The target was the phosphocarrier protein HPr from Planctomycetota.

Target sequence: MAIEREIVVKNREGLHFRPIMQFVDTASRFTSRVAVRCNDREADGRSPMELLMLVATQATRVVILTDGPDEAAAAEALAKLFETGFGEA

Starting minibinder sequence: GKSLEELMEDLSKAPSPQEANERLIAVFRRILESRAKKDVVAQIEFAKNRVDESPLSDDNKKEFKRIMKAIAIELIAKVAKEDPSALELLPLLQ

Predicted starting complex, target first:
């Protein structure tokens, strides 16, 4: 059964090019499907272009979706990126 | 609309990551509209030169070029669904 993890974007600049590449790099460590839902759109978590189009700004609510053999580990790792603000203020 | 040169200049001057996002999308949408394989490669190389000339740190230049390459691969794949010869561009993205 797929995991859905709701989280709020903390970093001031939101999901711009550096956070997006960190997300994609992290997702690449897992085999599960990864998606991000935001602003009534859903992006493939391995697609930098689709992630850019989400326009996920600070304080925006996003949902991380993982589905597969390592879905729990993937969800935890990806959620941690959001929880630490991608290492940005 | 704006030329690719104008869009790249706008991108280099983006005052925030949010505006950088929007301007990056505009650059790649413009490149996709060209449709010609040689035009796509030349435009990506032009954009890479503009990043190299920017005041960005070496790490930021590296990461920005990484997302540019990733987006270019996605765009080529979309074109390849209707024109498989577009896959010939992939080796040129070095």
């Amino acid at each position: 059964m797929a995991i859905e993890r709701e989280i709020v974007v903390k970093n001031r600049e939101g999901l711009h090019f550096r956070p997006i590449m960190q997300f994609v790099d992290t997702a690449s460590r897992f085999t599960s499907r990864v998606a991000v839902r935001c602003n009534d759109r859903e992006a493939d978590g391995r697609s930098p272009m689709e992630l850019l189009m989400l326009v996920a700004t600070q304080a925006t609510r996003v949902v991380i979706l993982t589905d597969g053999p390592d879905e729990a580990a993937a969800a935890e790792a990806l959620a941690k990126l959001f929880e630490t603000g991608f290492g940005e203020a | 609309g704006k030329s690719l040169e104008e869009l790249m200049e706008d991108l280099s001057k983006a005052p925030s990551p949010q505006e950088a996002n929007e301007r990056l999308i505009a650059v790649f949408r413009r490149i996709l509209e060209s449709r010609a394989k040689k035009d796509v490669v030349a435009q990506i190389e032009f954009a890479k030169n503009r990043v190299d000339e920017s005041p960005l740190s070496d790490d930021n230049k590296k990461e920005f070029k990484r997302i540019m390459k990733a987006i270019a691969i996605e765009l080529i794949a979309k074109v390849a669904k209707e024109d498989p010869s577009a896959l010939e561009l992939l080796p040129l993205l070095q």

All structures and binding effects described here were computed, and none was measured.

The first variant, binder Pro17 to Val with Phe64 to Tyr, was expected to leave binding about as it was. In binder helix 2, Pro17 had rested against target His16, whereas valine only grazed target Glu13. In helix 4, tyrosine met target Phe17 as phenylalanine had, suggesting that one aromatic ring could stand in for the other. The starting design remained the incumbent, the best design so far and the parent of the next variant.

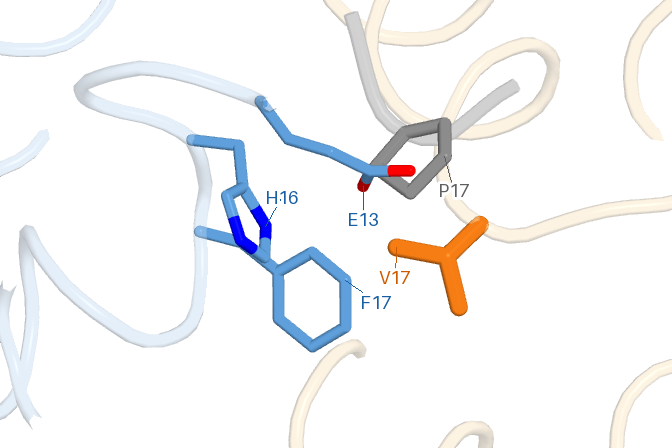
Binder Pro17 to Val near target Glu13, His16 and Phe17, with the old binder laid onto the new pose, the old side chain gray, the new one orange and target residues blue. In every panel, a dashed line is a polar contact in that particular model; the discussion ignores those that don't recur across predictions.

On the next prediction, Phe64 to Leu would make binding far stronger. Both side chains lay against target Phe17, so the contacts alone did not explain the gain. Leucine, still hydrophobic but smaller and more flexible, may have fitted the target's ring more comfortably. This variant became the incumbent.

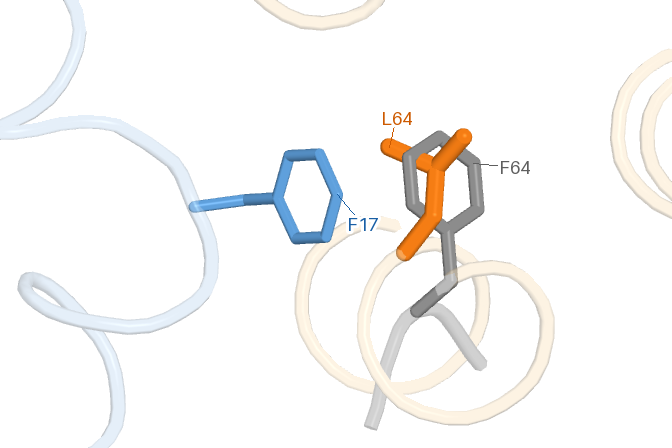
Binder Phe64 to Leu beside target Phe17.

By the model's reckoning, the variant combining Glu63 to Asp and Arg66 to Pro was a far weaker binder than the incumbent. Glu63 had touched target Phe17 and Arg18, while Arg66 had contacted target Met21 and formed a salt bridge with target Asp25. The variant could not be placed reliably. Proline probably disrupted helix 4, although the shorter acid may also have contributed. Neither mutation was kept.

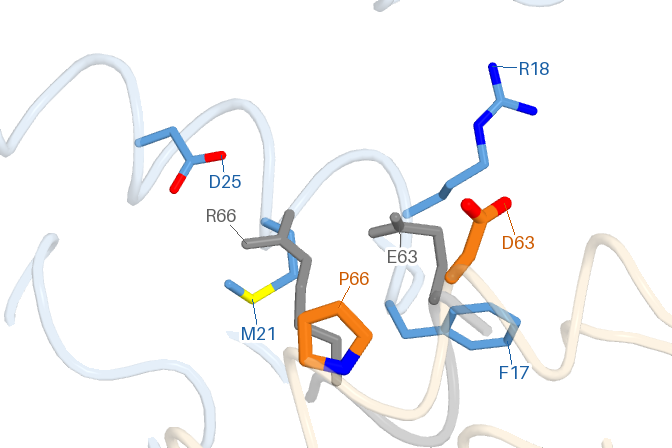
Binder Glu63 to Asp and Arg66 to Pro, with target Phe17, Arg18, Met21 and Asp25.

Under Ile71 to His, the interface was predicted to become much weaker. Ile71, in helix 4, had nestled against target Pro48 and Met49, and no dependable binding arrangement emerged with histidine. A polar ring was probably a poor match for this nonpolar patch, and isoleucine stayed.

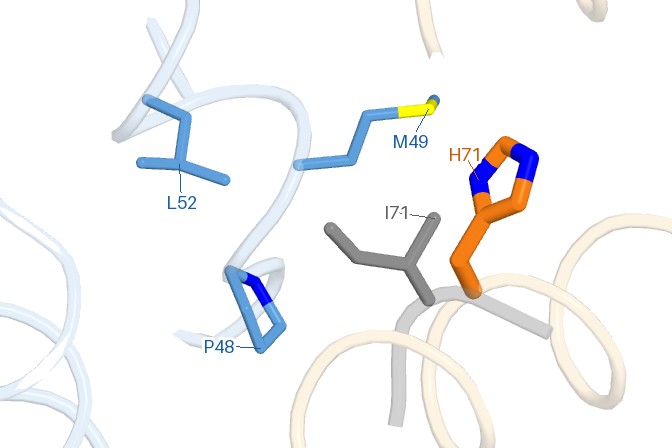
Binder Ile71 to His near target Pro48, Met49 and Leu52.

For Ile67 to Ala, the predicted outcome was, in a word, worse. Isoleucine had reached from helix 4 to target Phe17, Ile20, Met21 and Pro48, but alanine reached only Met21, presumably leaving a hydrophobic hollow underfilled. Binder Ala70 gained contact with target Met21, while binder Leu24 lost target Leu52 and binder Glu74 approached the like charge of target Glu50. The mutation was dropped.

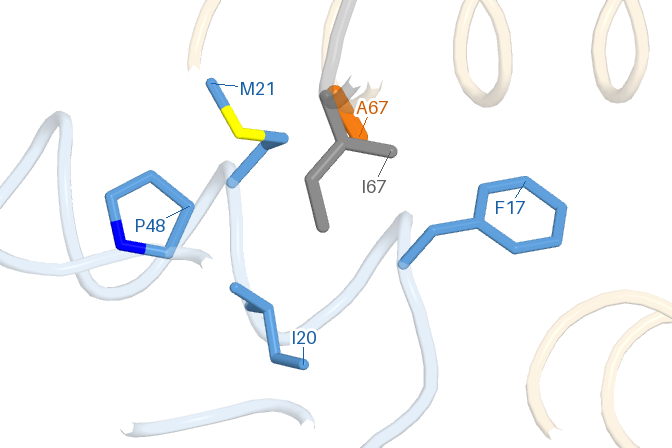
Binder Ile67 to Ala among target Phe17, Ile20, Met21 and Pro48.

Asn60 to Asp together with Arg66 to Tyr was expected to improve binding. In helix 4 of the incumbent, Asn60 had touched target Phe17; aspartate formed a salt bridge with target Arg18. Tyrosine kept the contact with target Met21 and replaced the salt bridge to target Asp25 with a hydrogen bond. Binder Leu32 and Ala70 also picked up target Met49 and Met21, respectively. Either mutation could have been responsible, and both were carried forward.

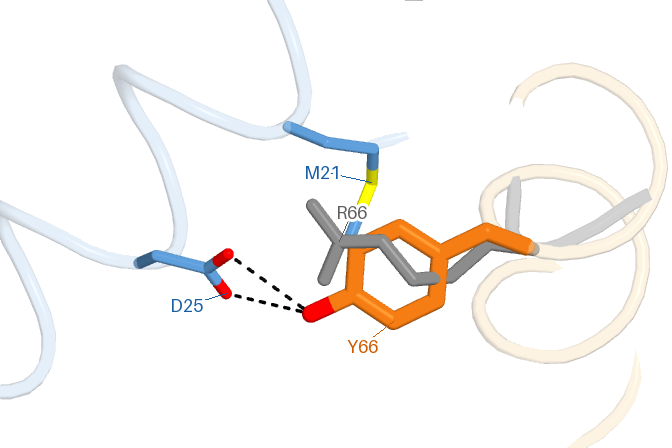
Binder Arg66 to Tyr beside target Met21 and Asp25.

As modelled, Asp60 to Glu would make binding far weaker. Glutamate only brushed target Phe17 and Arg18, and the salt bridges to that arginine from binder positions 59 and 60 both disappeared. Because the charge was unchanged, the extra methylene had probably put the carboxylate out of position. Asp60 was retained.

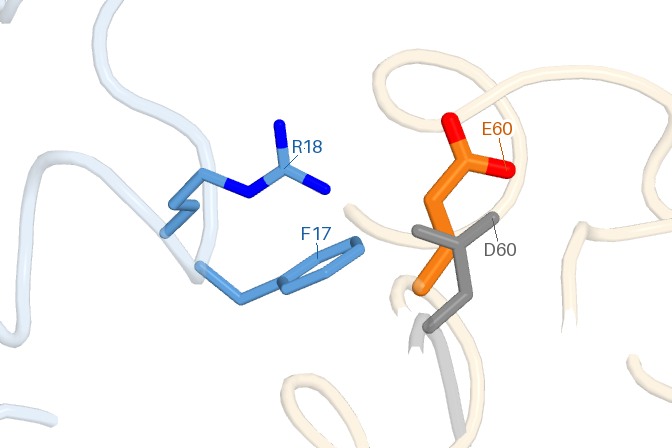
Binder Asp60 to Glu near target Phe17 and Arg18.

The model judged the Asn21 to Glu variant a much weaker binder than the incumbent. Asn21, in helix 2, had lain against target His16 and Phe17 and formed a hydrogen bond to the latter's backbone. No trustworthy complex was obtained with glutamate, perhaps because a longer, charged side chain could not occupy so close a site. The incumbent was unchanged.

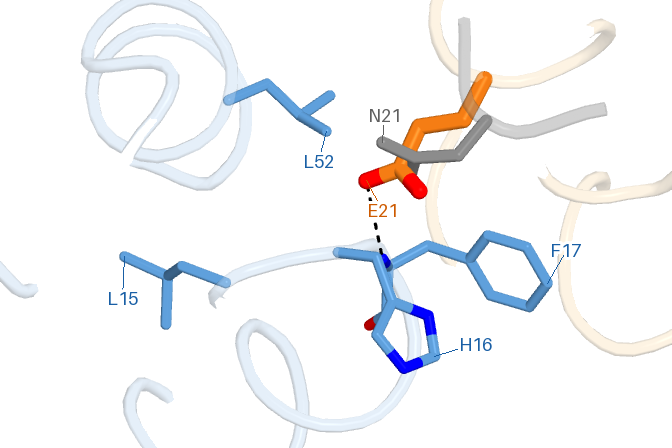
Binder Asn21 to Glu with target Leu15, His16, Phe17 and Leu52.

Under Asp60 to Gln and Leu75 to Phe, the computed interface became far weaker. Neither new side chain in helix 4 held a consistent contact, whereas Asp60 had paired with target Arg18 and Leu75 had touched target Met49. Binder Asp59 also lost its salt bridge, and binder Asn21 its hydrogen bond. Lost charge and added bulk were both plausible causes, and the pair was discarded.

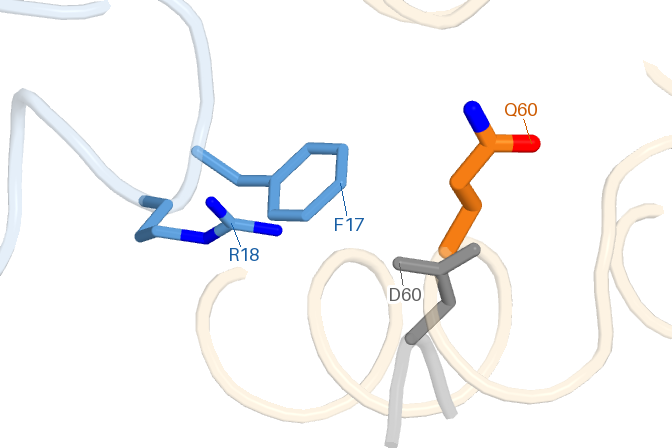
Binder Asp60 to Gln near target Phe17 and Arg18.

Put briefly, the prediction for Ala70 to Val was far worse. This helix 4 position exchanged target Met21 for target Pro48. Binder Glu63 replaced Asp59 in a salt bridge with target Arg18, binder Tyr66 lost its hydrogen bond to target Asp25, and binder Leu32 left target Met49. Such scattered changes suggested that the branched side chain had nudged the surfaces out of register. Alanine stayed.

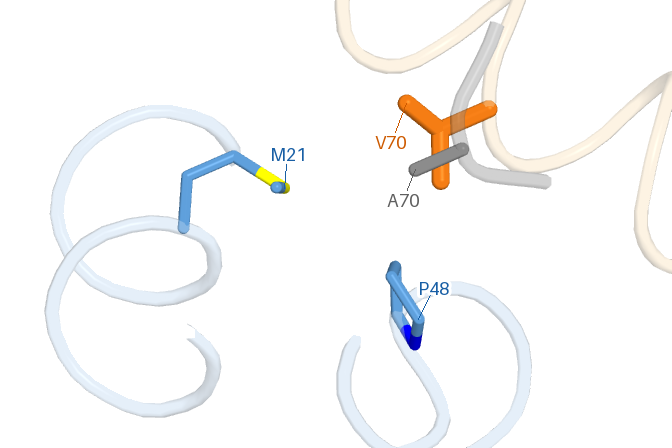
Binder Ala70 to Val beside target Met21 and Pro48.

Glu74 to Gln was expected to weaken binding greatly. From helix 4, Glu74 had formed hydrogen bonds with target Ser47 and the backbone of target Met49, despite lying near the negative target Glu50. Glutamine would have removed that repulsion, yet it gave no reliable pose. The carboxylate's ability to accept hydrogen bonds apparently outweighed the nearby like charge, and Glu74 was kept.

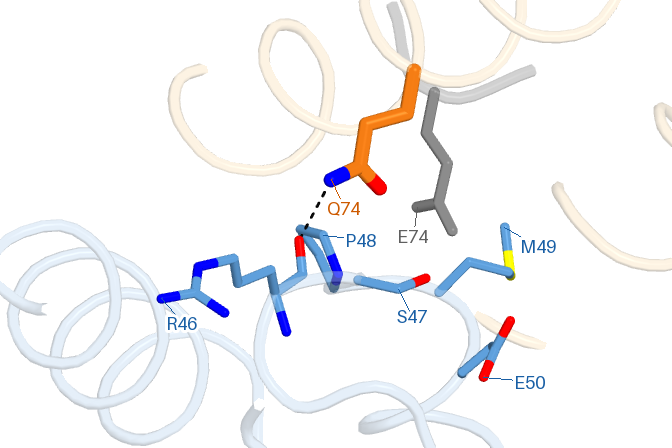
Binder Glu74 to Gln with target Arg46, Ser47, Pro48, Met49 and Glu50.

According to the prediction, Gln18 to Ala would make binding little different. Glutamine in helix 2 had leaned on Glu13 in a target loop, which alanine scarcely reached. That side-chain contact seemed to contribute little, and the incumbent stood.

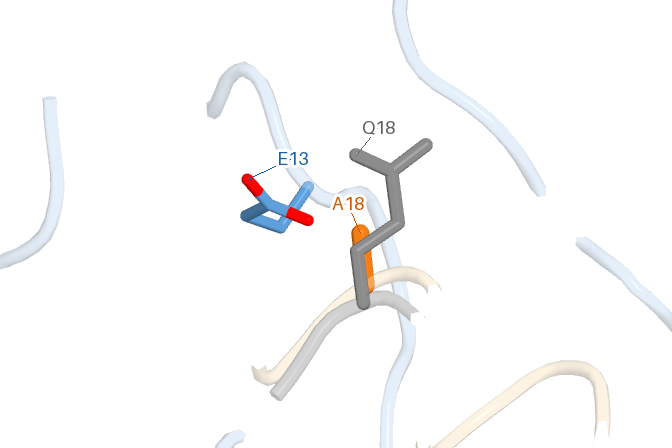
Binder Gln18 to Ala beside target Glu13.

By the model's estimate, the variant with Ile25 to Ala and Phe28 to Val was a stronger binder than the incumbent. Ala25 kept isoleucine's contact with target Leu52 and added target Met53. Val28 engaged target Met49 and Met53, where phenylalanine had only skimmed the latter. Binder Pro17 gained target Glu13 and His16, and binder Gln18 gained a backbone hydrogen bond with that glutamate, although binder Asn21, Leu32 and Tyr66 lost interactions. Smaller side chains may have let helix 2 settle closer. Both mutations entered the incumbent, their separate effects unresolved.

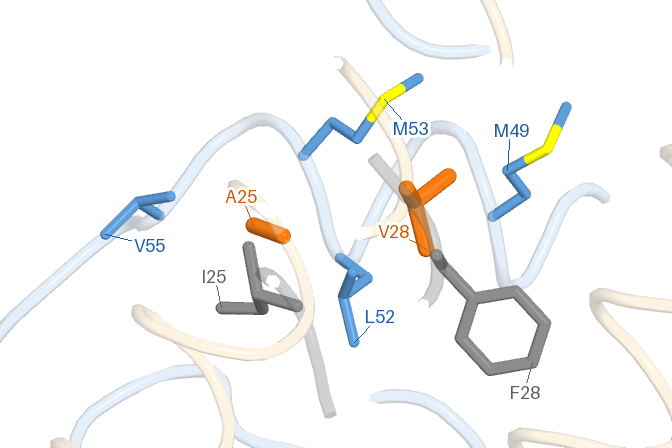
Binder Ile25 to Ala and Phe28 to Val, with target Met49, Leu52, Met53 and Val55.

With Pro17 to Leu and Arg29 to Tyr, the interface was predicted to become much weaker. Leucine retained proline's contacts with target Glu13, His16 and Phe17. Further along helix 2, tyrosine still touched target Met53 and removed a like charge near target Arg41, but lacked arginine's hydrogen bond to that methionine's backbone. Binder Ala25, Asp60 and Ile71 all lost packing, hinting at poorer overall seating. Neither mutation was adopted.

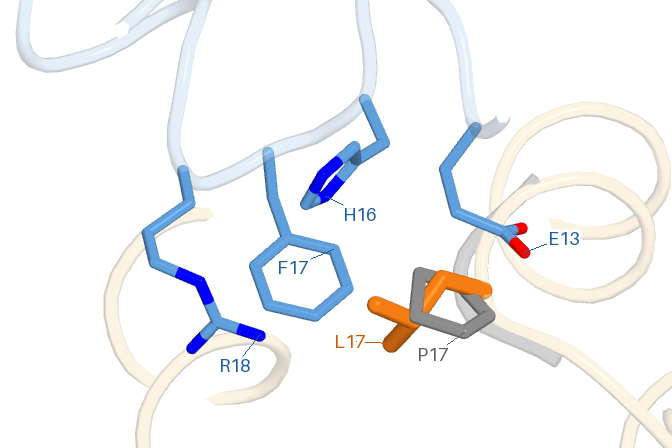
Binder Pro17 to Leu near target Glu13, His16, Phe17 and Arg18.

The computed effect of Arg29 to Gln was, in a word, neutral. Glutamine stayed against target Met53 without the backbone hydrogen bond, and binder Leu32 lost contact with the same methionine. Relief of the repulsion from target Arg41 may have offset these losses. The missing hydrogen bond alone was therefore unlikely to explain the preceding result. Arg29 remained.

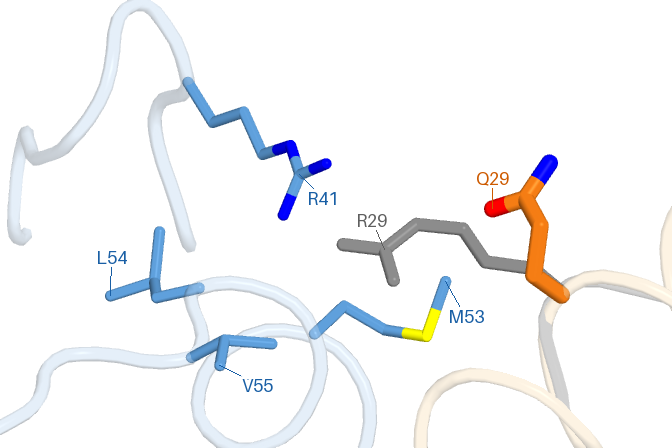
Binder Arg29 to Gln with target Arg41, Met53, Leu54 and Val55.

Tyr66 to Arg was expected to leave binding essentially unchanged. Tyrosine had rested on target Met21, while the restored arginine found no lasting partner. Position 66 thus appeared to matter little in this background, which pointed indirectly to Asp60 as the source of their earlier joint gain. The incumbent kept Tyr66.

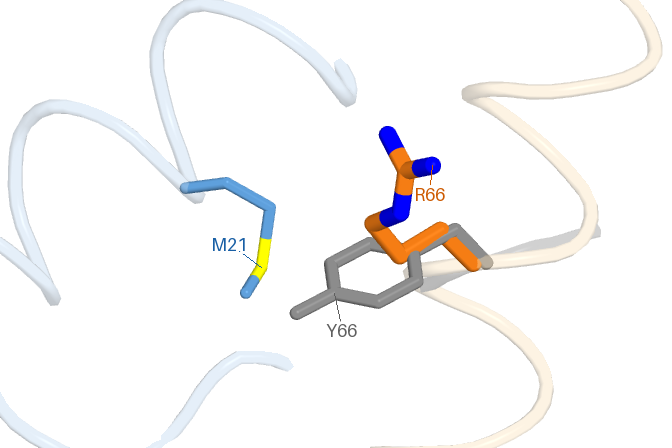
Binder Tyr66 to Arg beside target Met21.

On the model's prediction, Leu64 to Ala with Glu74 to His would make binding far weaker. Alanine still met target Phe17, but binder Pro17 and Asp60 lost that ring as binder Leu24 gained it. Histidine touched target Met49 without glutamate's hydrogen bonds to that residue and target Ser47. Their loss fitted the earlier glutamine result at position 74, though reduced bulk at position 64 could have shared the blame. Both mutations were set aside.

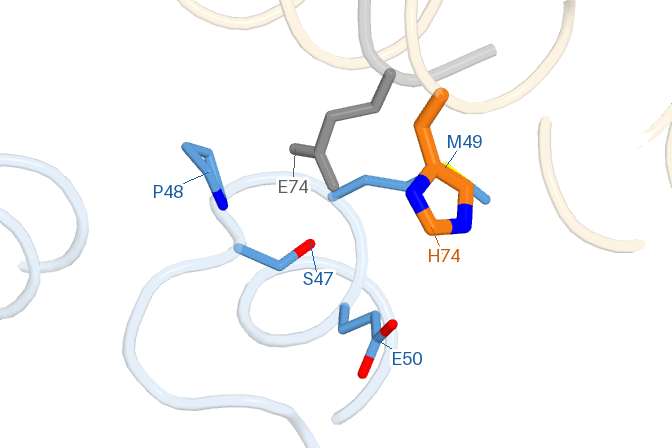
Binder Glu74 to His near target Ser47, Pro48, Met49 and Glu50.

The model rated the Leu64 to Lys variant a far weaker binder than the incumbent. Leucine had sat against target Phe17, and lysine yielded no credible placement on the target. Burying a charge at this hydrophobic contact was the likely cost, and leucine was retained.

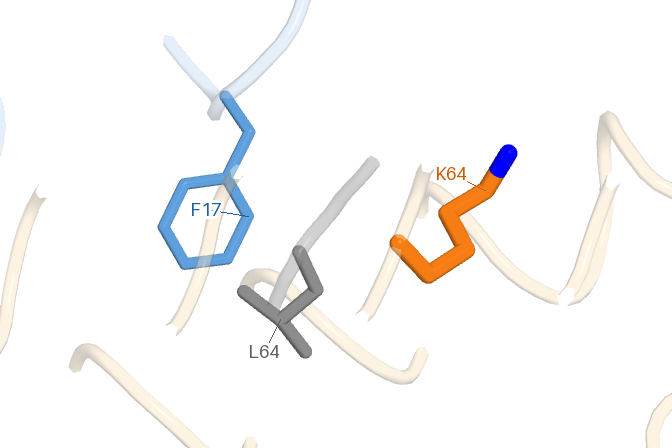
Binder Leu64 to Lys beside target Phe17.

Under Glu22 to Leu and Ala25 to Thr, the modelled interface became much weaker. The binder shifted on the target: in helix 2, position 22 moved from target Val55 to target Glu13, and position 25 kept target Leu52 but lost target Met53. Binder Pro17 parted from target Glu13, His16 and Phe17, and new contacts from binder Asn21, Leu24 and Val28 apparently did not compensate. Either mutation could have displaced the helix, and neither was kept.

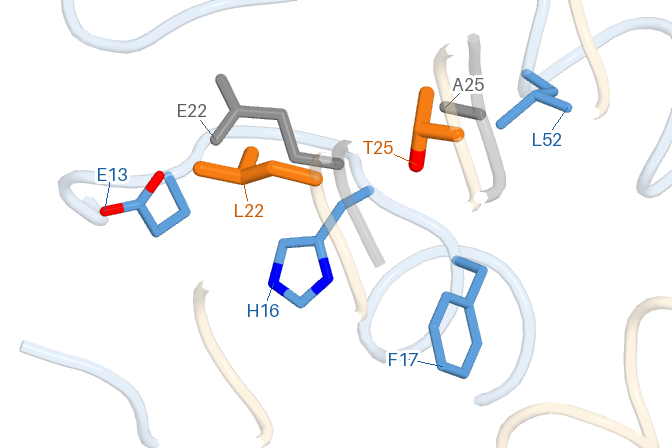
Binder Glu22 to Leu and Ala25 to Thr near target Glu13, His16, Phe17 and Leu52, with the old binder laid onto the new pose.

The best design overall carried Ile25 to Ala, Phe28 to Val, Asn60 to Asp, Phe64 to Leu and Arg66 to Tyr. It was predicted to bind far better than the starting design, through a confidently modelled interface.

Final binder sequence: GKSLEELMEDLSKAPSPQEANERLAAVVRRILESRAKKDVVAQIEFAKNRVDESPLSDDDKKELKYIMKAIAIELIAKVAKEDPSALELLPLLQ

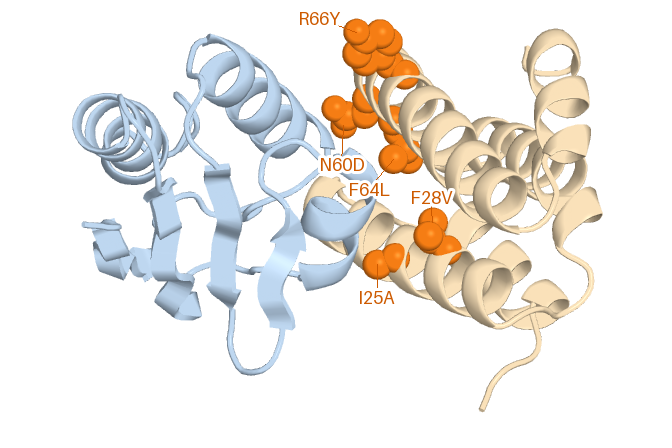
The whole final complex, with the target pale blue, the binder pale orange and the side chains that differ from the start as orange spheres.

Overall, the predictions favored a binder that covered the target's hydrophobic surface, formed by Phe17, Ile20, Met21, Pro48, Met49, Leu52 and Met53, with aliphatic side chains and flanked it with precisely placed acids. On binder helix 4, this meant leucine at position 64, isoleucine at 67 and 71, and a small alanine at 70. The preferred acids were the short Asp60, facing target Arg18, and Glu74, accepting hydrogen bonds from target Ser47 and the backbone of target Met49. On binder helix 2, the predictions favored a neutral Asn21 beside target His16 and the compact pair Ala25 and Val28 over target Met49, Leu52 and Met53. Binder positions 18, 29 and 66 tolerated the single mutations tried.

The changes to avoid, on these predictions, were polar or charged side chains at binder positions 64 and 71, less bulk at 67, more bulk at 70, a longer acid at 60, glutamate at 21 and loss of the carboxylate at 74. Proline within helix 4 probably belonged among them, although it was tried only alongside another mutation.